The target is a DUF1642 domain-containing protein from an unclassified member of the Caudoviricetes, and the sequence used may be a single domain of it. Its binding site combines strands bearing valines and a lysine, short helical stretches that include acidic residues, and loops that present both nonpolar side chains and hydrogen-bonding groups.

Target sequence: MKHKHYEMIMAKAANMDLVVFYKLPCEEWWQPDSECESLPDEVEIDYFLCLPQHKDACLHWLNTGEVQGLVCGKWVDLYQEDMDMSLPLSFRCKLNEFRIKPRKEKRWIGVYKNGATTDACLLRKEAENHPMITDVSVNDWQFIEIEVEV

Starting minibinder, 73 residues: GLLMRRVGRKIEELADLNPRAAYRMNLIHNQIVEQYELGEASDETIEAALEELEAQVDVLLEEAREEQAAANQ

In silico complex, binder last:
Amino acid sequence: MKHKHYEMIMAKAANMDLVVFYKLPCEEWWQPDSECESLPDEVEIDYFLCLPQHKDACLHWLNTGEVQGLVCGKWVDLYQEDMDMSLPLSFRCKLNEFRIKPRKEKRWIGVYKNGATTDACLLRKEAENHPMITDVSVNDWQFIEIEVEV
Amino acid sequence: GLLMRRVGRKIEELADLNPRAAYRMNLIHNQIVEQYELGEASDETIEAALEELEAQVDVLLEEAREEQAAANQ
């Protein structure tokens, strides 16, 4: 009878550089194992393995964060159902690229009639009060909300 | 090889039409490329895996092209 984690134990033994994540039965969150020589061998514990290059993205995804994978120059969202297909092994492949999905935030800019713009501001009032705007030119500006990646 | 590049180009075309399907095919393609680069599988095994992957990608390409044609009507 094979150990519950037989495949992961063998994978870690074959490549000790693999990062081991664990989740205790009573806990909600995955955590990295700080002992790099540890094997994922406790029957009661859930484990996951990834290459060091994927550590941050993989942990974020395991904890239900939004992560993207790169395909042909395009970033594509990962989905939880992909766990049941090829995604778990893909975190052990050096040719894949993953990233934590960039956060989108809203900002305000002033746009002058000729297309010139102010810097992106957190608040509409900041864009309206930008030093580039003068009393004479104020009617030549419009203020729009844009999305930026942070 | 030529087959590996051909499959890669088909996945690239699929990425323009159905990025999610292309992403899944690309994960498999990268596993095959890695096995080839590490010498962990025979050329025959690599070729068989690429042919199987190409068959899947071809089906997905045909489906994606049909969906785009329907959307353009």
């Amino acid at each position: 009878m094979k150990h519950k984690h037989y495949e992961m134990i063998m994978a870690k033994a074959a490549n000790m550089d693999l990062v081991v994540f664990y989740k205790l039965p009573c806990e909600e969150w995955w955590q990295p194992d700080s002992e790099c020589e540890s094997l994922p061998d406790e029957v009661e514990i859930d484990y996951f393995l990834c290459l060091p290059q994927h550590k941050d993205a993989c942990l974020h995804w395991l904890n239900t964060g939004e992560v993207q994978g790169l395909v042909c120059g395009k970033w594509v969202d990962l989905y939880q159902e992909d766990m049941d297909m090829s995604l778990p092994l893909s975190f052990r492949c050096k040719l894949n690229e993953f990233r934590i999905k960039p956060r989108k935030e809203k900002r305000w800019i002033g746009v002058y009639k000729n297309g010139a713009t102010t810097d992106a501001c957190l608040l509409r009032k900041e864009a309206e009060n930008h030093p580039m705007i003068t009393d004479v030119s104020v009617n030549d500006w419009q203020f729009i909300e844009i999305e930026v990646e942070v | 090889g030529l087959l590996m590049r051909r499959v890669g180009r088909k996945i690239e075309e699929l990425a323009d039409l159905n990025p999610r399907a292309a992403y899944r095919m690309n994960l498999i393609h990268n596993q095959i490329v890695e096995q080839y680069e590490l010498g962990e599988a025979s050329d025959e095994t690599i070729e068989a895996a690429l042919e199987e992957l190409e068959a899947q990608v071809d089906v997905l390409l045909e489906e994606a092209r049909e969906e785009q044609a329907a959307a353009n009507q």

The binder's first helix meets target Cys72 and Lys74. Its second helix runs along the site, from target Glu81 and Asp82, past Val71, Val76 and Leu78, to the loop spanning Cys93 to Asn96.

All structures and effects on binding described here are computed, not measured. Each design is made from, and compared with, the best one so far, called the reference. The starting binder is the first reference, and all replacements are in the binder.

## Design 1: Gln31Ile

With Gln31Ile, in the second helix, the design is predicted to bind more weakly. Glutamine only grazes target Leu89, Ser90 and Cys93, whereas isoleucine rests against Leu89. The added nonpolar contact brings no net benefit, perhaps because a rigid, β-branched side chain suits this partly polar spot less well than a flexible amide.

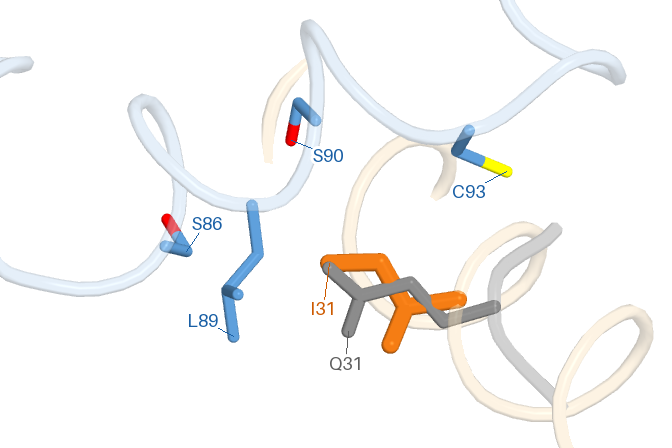
Gln31Ile beside target Ser86, Leu89, Ser90 and Cys93, with the old side chain gray, the new one orange and target residues blue. Throughout, dashed lines are the polar contacts of just the one model drawn; the discussion ignores those that don't recur across predictions.

## Design 2: Arg20Thr and Asn30Thr

Arg20Thr and Asn30Thr, both in the second helix, give a design that is inferior by the score. Thr30 preserves asparagine's contact with target Leu95 and hydrogen bond to Asn96. Thr20, however, loses arginine's salt bridges to target Glu81 and Asp82 and scarcely reaches Tyr79. That loss is the likelier cause, and new hydrogen bonds from binder Gln31 to target Ser86 and Ser90 do not compensate.

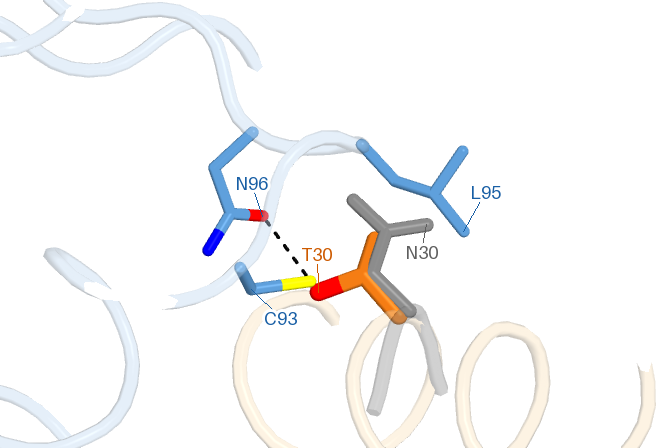
Asn30Thr with target Cys93, Leu95 and Asn96.

## Design 3: Glu47Gln and Gln73Asn

Glu47Gln in the third helix and Gln73Asn at the binder's end leave predicted binding about the same. Neither position has a lasting contact with the target before or after, which fits the neutral result. The reference is kept.

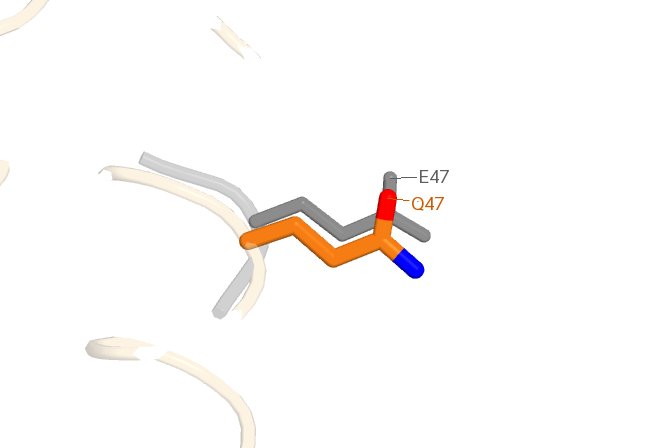
Glu47Gln, with no target residue near enough to draw.

## Design 4: Glu12Tyr and Glu37Asp

Combining Glu12Tyr in the first helix with Glu37Asp in the second weakens predicted binding. Tyrosine lies against target Cys72 as glutamate does, while the shorter Asp37 gives up a marginal contact with target Leu95. Binder Tyr23 gains contact with target Gly69. These small shifts do not explain the decline or assign it to either replacement.

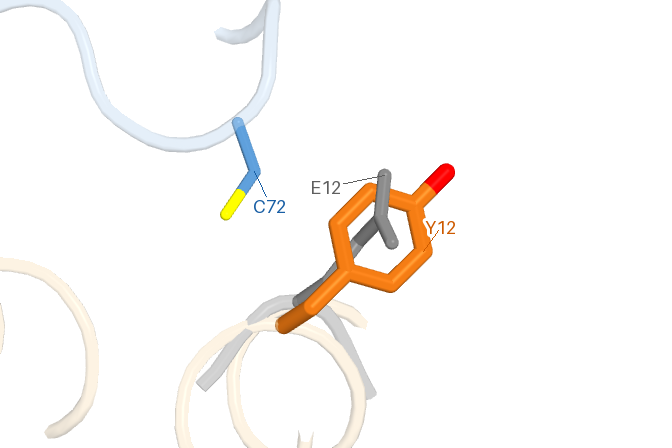
Glu12Tyr next to target Cys72.

## Design 5: Gln31Tyr and Glu34Phe

The design carrying Gln31Tyr and Glu34Phe is far inferior by the score. In the reference, binder Glu34 lies against target Cys93 and hydrogen-bonds to the backbone of Lys94. Phenylalanine cannot make that bond, and two aromatic rings about a helical turn apart may crowd the loop. The new complex is too uncertain to test this idea.

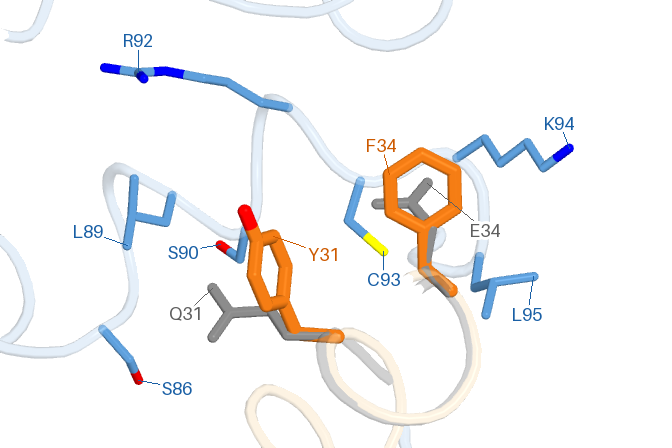
Glu34Phe and Gln31Tyr near target Ser86, Leu89, Ser90 and Arg92 through Leu95.

## Design 6: Ile11Tyr and Gln31Val

With Ile11Tyr and Gln31Val, the binder is predicted to bind much more weakly. Both original residues make only glancing contacts, Ile11 from the first helix toward target Val71 and Cys72. No reliable bound arrangement emerges for the new design. Extra bulk at position 11 or valine's low helix propensity could be responsible.

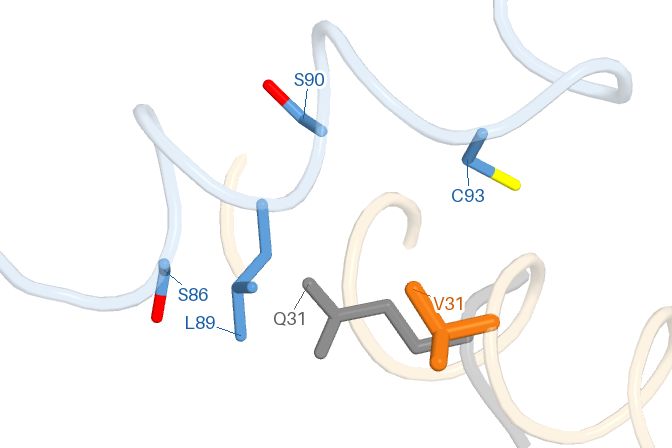
Gln31Val facing target Ser86, Leu89, Ser90 and Cys93.

## Design 7: Ala22Leu

Ala22Leu alone makes the design far inferior by the score. Alanine, in the second helix, just brushes target Val71, and the leucine variant cannot be placed on the target with confidence. There is plausibly room here for little more than a methyl group. A sparse contact need not mean a cavity waiting to be filled.

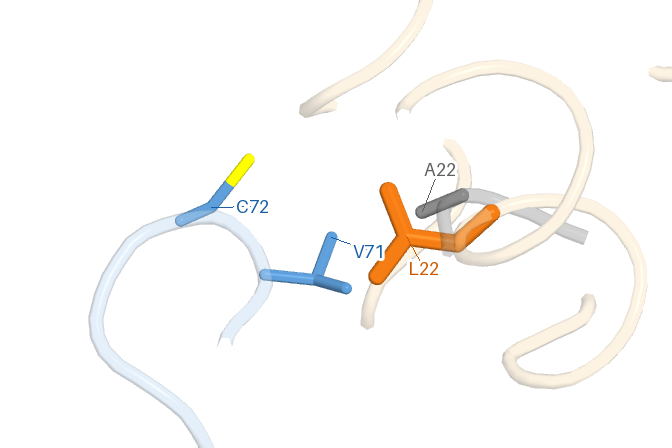
Ala22Leu beside target Val71 and Cys72.

## Design 8: Val33Leu

Val33Leu, late in the second helix, is level with the reference by the score and is not carried forward. Both side chains rest on target Leu95, suggesting that either aliphatic shape satisfies this nonpolar contact.

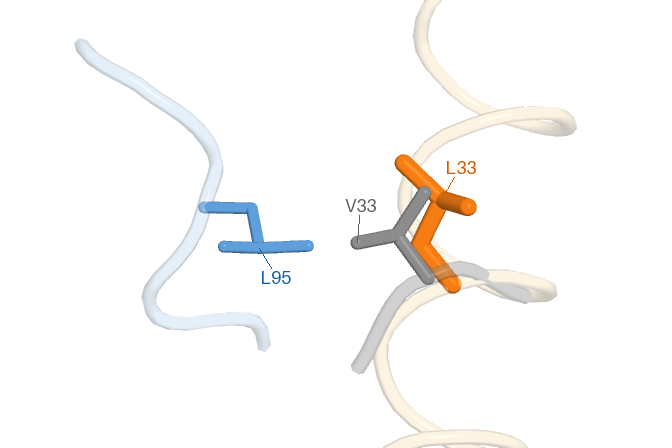
Val33Leu with target Leu95.

## Design 9: Ile11Arg and Asn30Met

Ile11Arg with Asn30Met sharply weakens predicted binding. The modelled complex is unreliable, so the new contacts are unknown. Methionine lacks the amide with which binder Asn30 hydrogen-bonds to target Asn96, and arginine puts a charge where isoleucine may support the binder's own fold. Either could contribute.

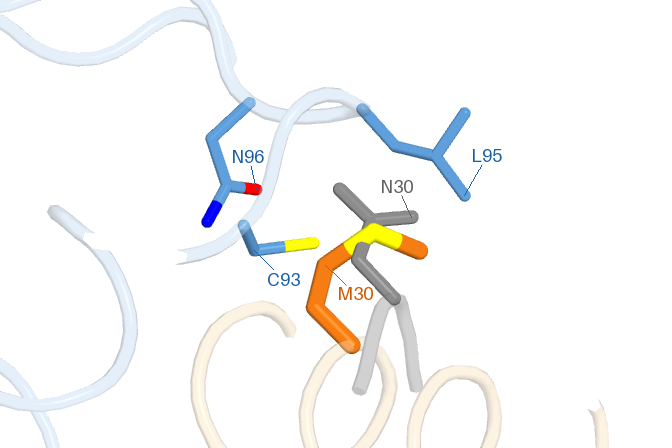
Asn30Met near target Cys93, Leu95 and Asn96.

## Design 10: Ile11Gln and Arg20Met

The pairing of Ile11Gln and Arg20Met is far inferior by the score. Gln11 stays at the fringe, near target Cys72. Met20 retains arginine's contact with target Tyr79 but cannot form salt bridges with Glu81 and Asp82. As in design 2, the positive charge appears valuable, although neither design changes position 20 alone.

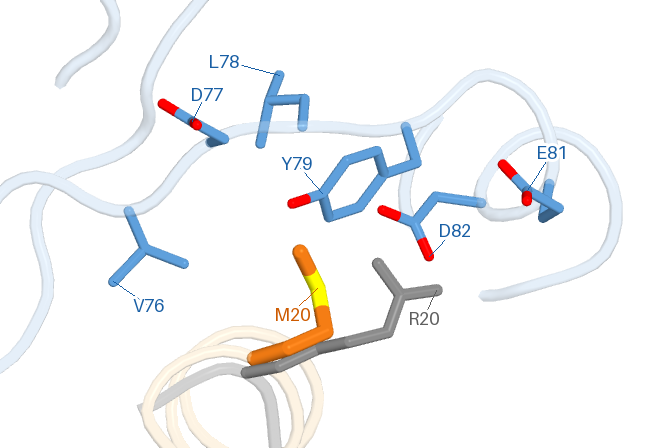
Arg20Met with target Val76 through Tyr79, Glu81 and Asp82.

## Design 11: Asp16Arg and Glu34Ser

Asp16Arg and Glu34Ser together make little difference to predicted binding, and the reference stands. Arg16, in the first helix, loses aspartate's salt bridge to target Lys74. Ser34 loses the hydrogen bond to the backbone of target Lys94 and only skims Cys93 and Leu95. These polar links seem dispensable, possibly because they barely repay the cost of shedding water.

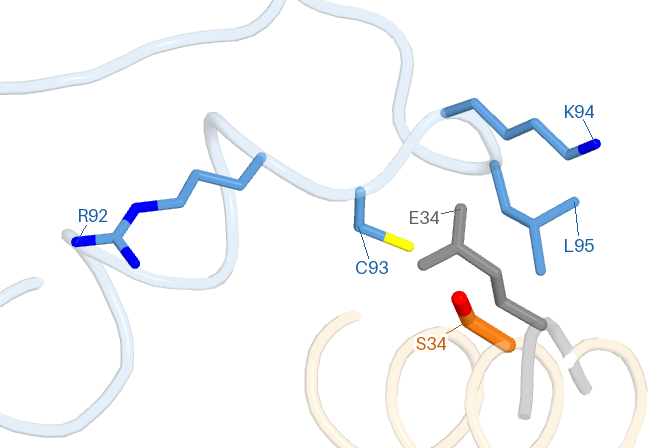
Glu34Ser beside target Arg92, Cys93, Lys94 and Leu95.

## Design 12: Pro19Met and Arg24Tyr

With Pro19Met and Arg24Tyr, early in the second helix, the design is predicted to bind more weakly. Methionine settles against target Lys74 and Val76, where proline makes little contact. Tyrosine keeps arginine's contact with target Met85 and adds a hydrogen bond to Asp82. However, the backbone hydrogen bond between binder Ala15 and target Lys74 disappears, so the larger side chains may disturb the seating of the first helix.

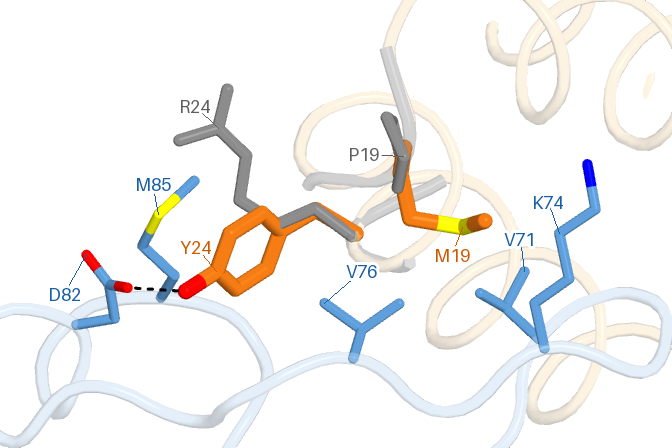
Arg24Tyr and Pro19Met among target Val71, Lys74, Val76, Asp82 and Met85.

## Design 13: Glu34Gln

The Glu34Gln design is superior by the score and becomes the reference. Glutamine keeps the contact with target Cys93 and the hydrogen bond to the Lys94 backbone, and adds one to the Arg92 backbone. An amide can donate as well as accept hydrogen bonds, which may suit this exposed main chain better than a carboxylate. Binder Tyr23 also gains contact with target Gly69.

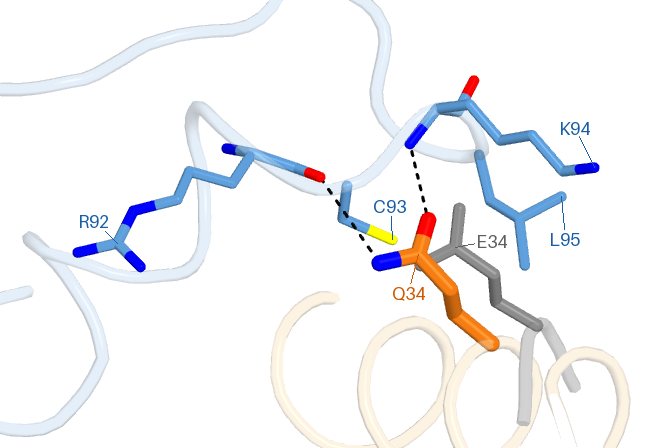
Glu34Gln with target Arg92, Cys93, Lys94 and Leu95.

## Design 14: Glu12Leu

Adding Glu12Leu gives a design predicted to bind much more weakly. Leucine touches target Cys72 as glutamate does, but binder Asp16 loses its salt bridge to target Lys74. Design 11 tolerates losing that bridge, so the contacts explain little. Since design 4 also removes this glutamate and declines, its charge or polarity may matter.

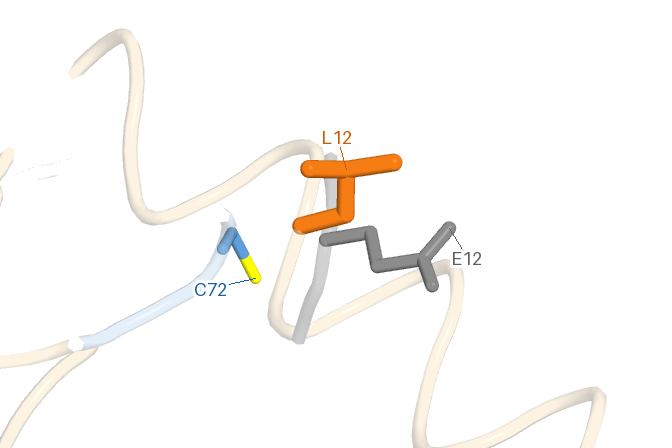
Glu12Leu beside target Cys72.

## Design 15: Ala15Glu and Leu27Tyr

Ala15Glu with Leu27Tyr is far inferior by the score. Glu15 forms a salt bridge with target Lys74, but alanine's backbone hydrogen bond to that residue and its contact with Cys72 are gone. Where Leu27 meets target Met83 and Ser90, tyrosine reaches Leu78, Leu87, Ser90, Asn96 and Phe98. Binder Tyr23 leaves target Gly69 and hydrogen-bonds to Asp82. The broader contact may reflect a helix pushed out of position.

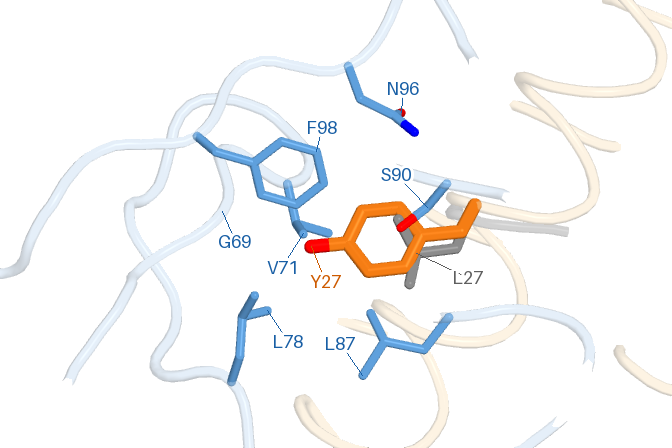
Leu27Tyr among target Gly69, Val71, Leu78, Leu87, Ser90, Asn96 and Phe98.

## Design 16: Tyr23Leu and Gln34Glu

With Tyr23Leu and Gln34Glu, the design is predicted to bind much more tightly and becomes the reference. Restoring Glu34 undoes design 13 and gives up the hydrogen bond to target Arg92. Tyr23Leu is thus the sole difference from the starting binder and accounts for the gain over it.

Leucine occupies the same patch as tyrosine, formed by target Gly69, Val71, Val76 and Leu78. On either side, binder Pro19 now rests on target Val76, and binder Leu27 reaches target Asn96 and Phe98. The smaller, wholly nonpolar side chain probably lets the second helix sit more snugly against the strands.

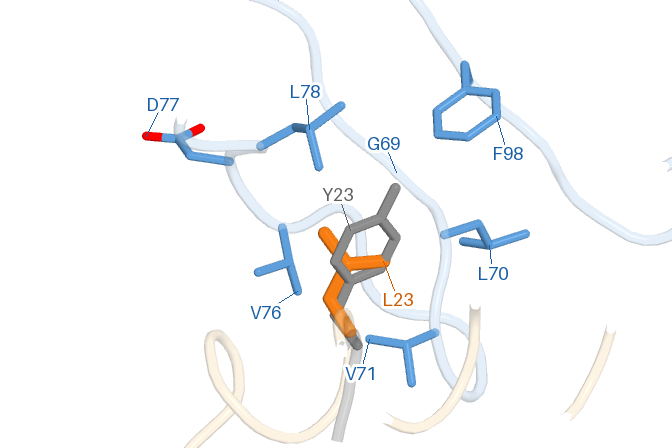
Tyr23Leu with target Gly69, Val71, Val76, Leu78 and Phe98.

## Design 17: Tyr36Lys

Tyr36Lys leaves the score essentially unchanged and is not adopted. Although this position belongs to the second helix, neither side chain steadily engages the target, which may be why so large a chemical change is tolerated.

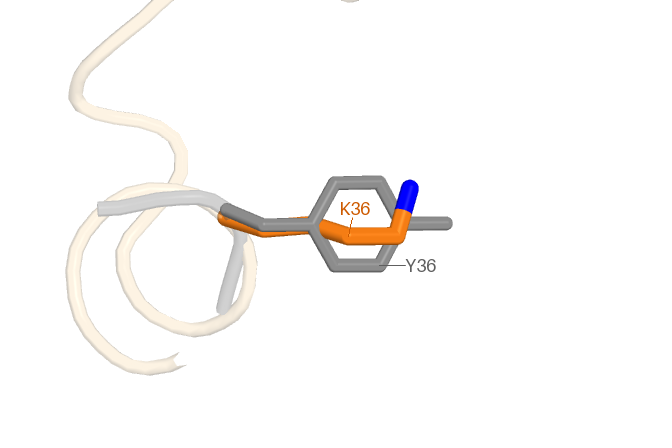
Tyr36Lys, with no target residue within drawing range.

## Design 18: Ile11Leu and Glu37Ile

The design with Ile11Leu and Glu37Ile is predicted to bind about as tightly as the reference, which is retained. Leu11 keeps a faint contact with target Cys72 but not Val71, and Ile37 loses glutamate's slight contact with target Leu95. Tyrosine, arginine and glutamine at position 11 all occur in much poorer designs, hinting at an aliphatic preference, though each comes with another replacement.

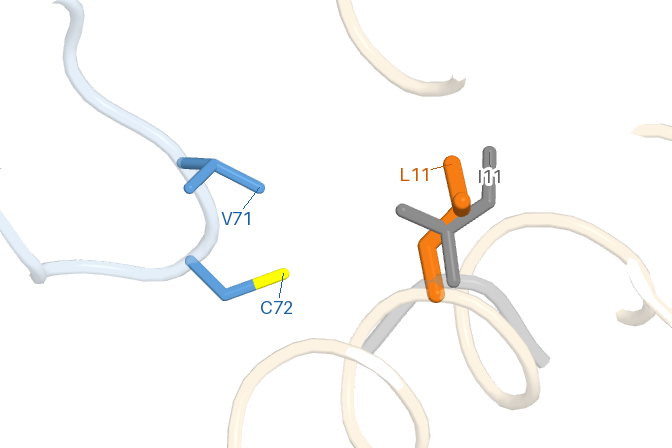
Ile11Leu near target Val71 and Cys72.

## Design 19: Gln68His

Gln68His, in the binder's third helix, is neutral by the score and is not kept. Neither glutamine nor histidine maintains contact with the target, so the replacement has little apparent means of affecting recognition.

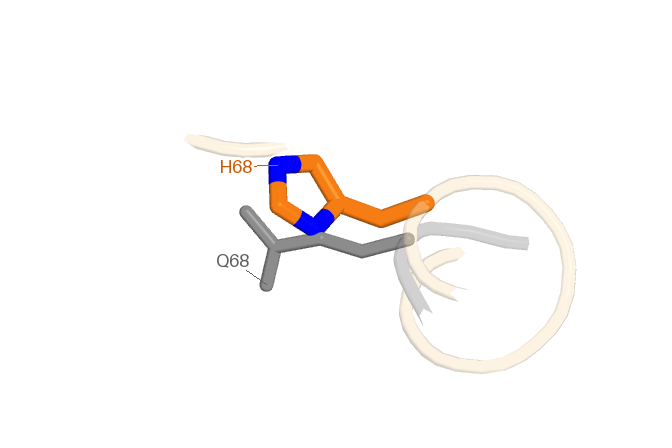
Gln68His, with no target residue close enough to appear.

## The final design

The best design overall is design 16, which differs from the start only by Tyr23Leu. It is predicted to bind much more tightly than the starting binder, and its interface is modelled with confidence.

Final sequence: GLLMRRVGRKIEELADLNPRAALRMNLIHNQIVEQYELGEASDETIEAALEELEAQVDVLLEEAREEQAAANQ

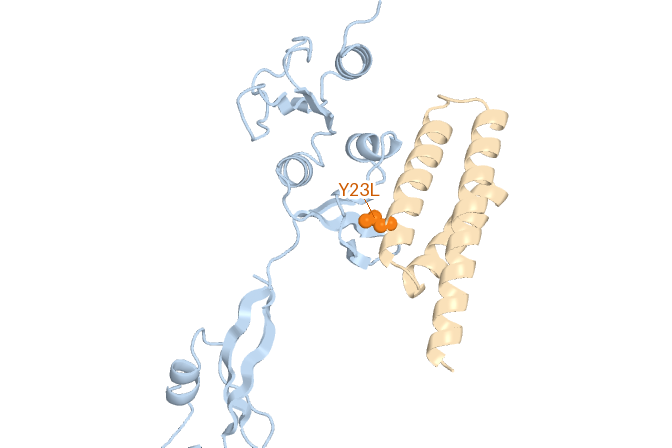
The final complex, with the target pale blue, the binder pale orange and the Tyr23Leu side chain as orange spheres.

## What the target asks of a binder

The predictions favor a helix with a compact nonpolar center. The clearest preference is for leucine over tyrosine at binder position 23, against target Gly69, Val71, Val76 and Leu78. Binder Pro19, Asn26 and Leu27 surround this contact, and position 22 does better as alanine than as leucine.

Polar groups flank the center. Binder Arg20 pairs with target Glu81 and Asp82, while binder Asn30 hydrogen-bonds to target Asn96. In the first helix, the predictions favor keeping Glu12 beside target Cys72 and Ala15 with its backbone hydrogen bond to target Lys74. Binder position 33 accepts valine or leucine against target Leu95, and position 11 appears to suit isoleucine or leucine. At position 34, glutamine improves on glutamate in the starting binder but is untested alongside Leu23.

The predictions disfavor enlarging binder Ala22, or exchanging Glu12 or Gln31 for the nonpolar residues tried. Less certainly, because the evidence comes from paired replacements, they disfavor removing the charge of Arg20 or adding bulk at positions 19 and 27. On this surface, a close fit appears to count for more than a larger side chain with additional contacts.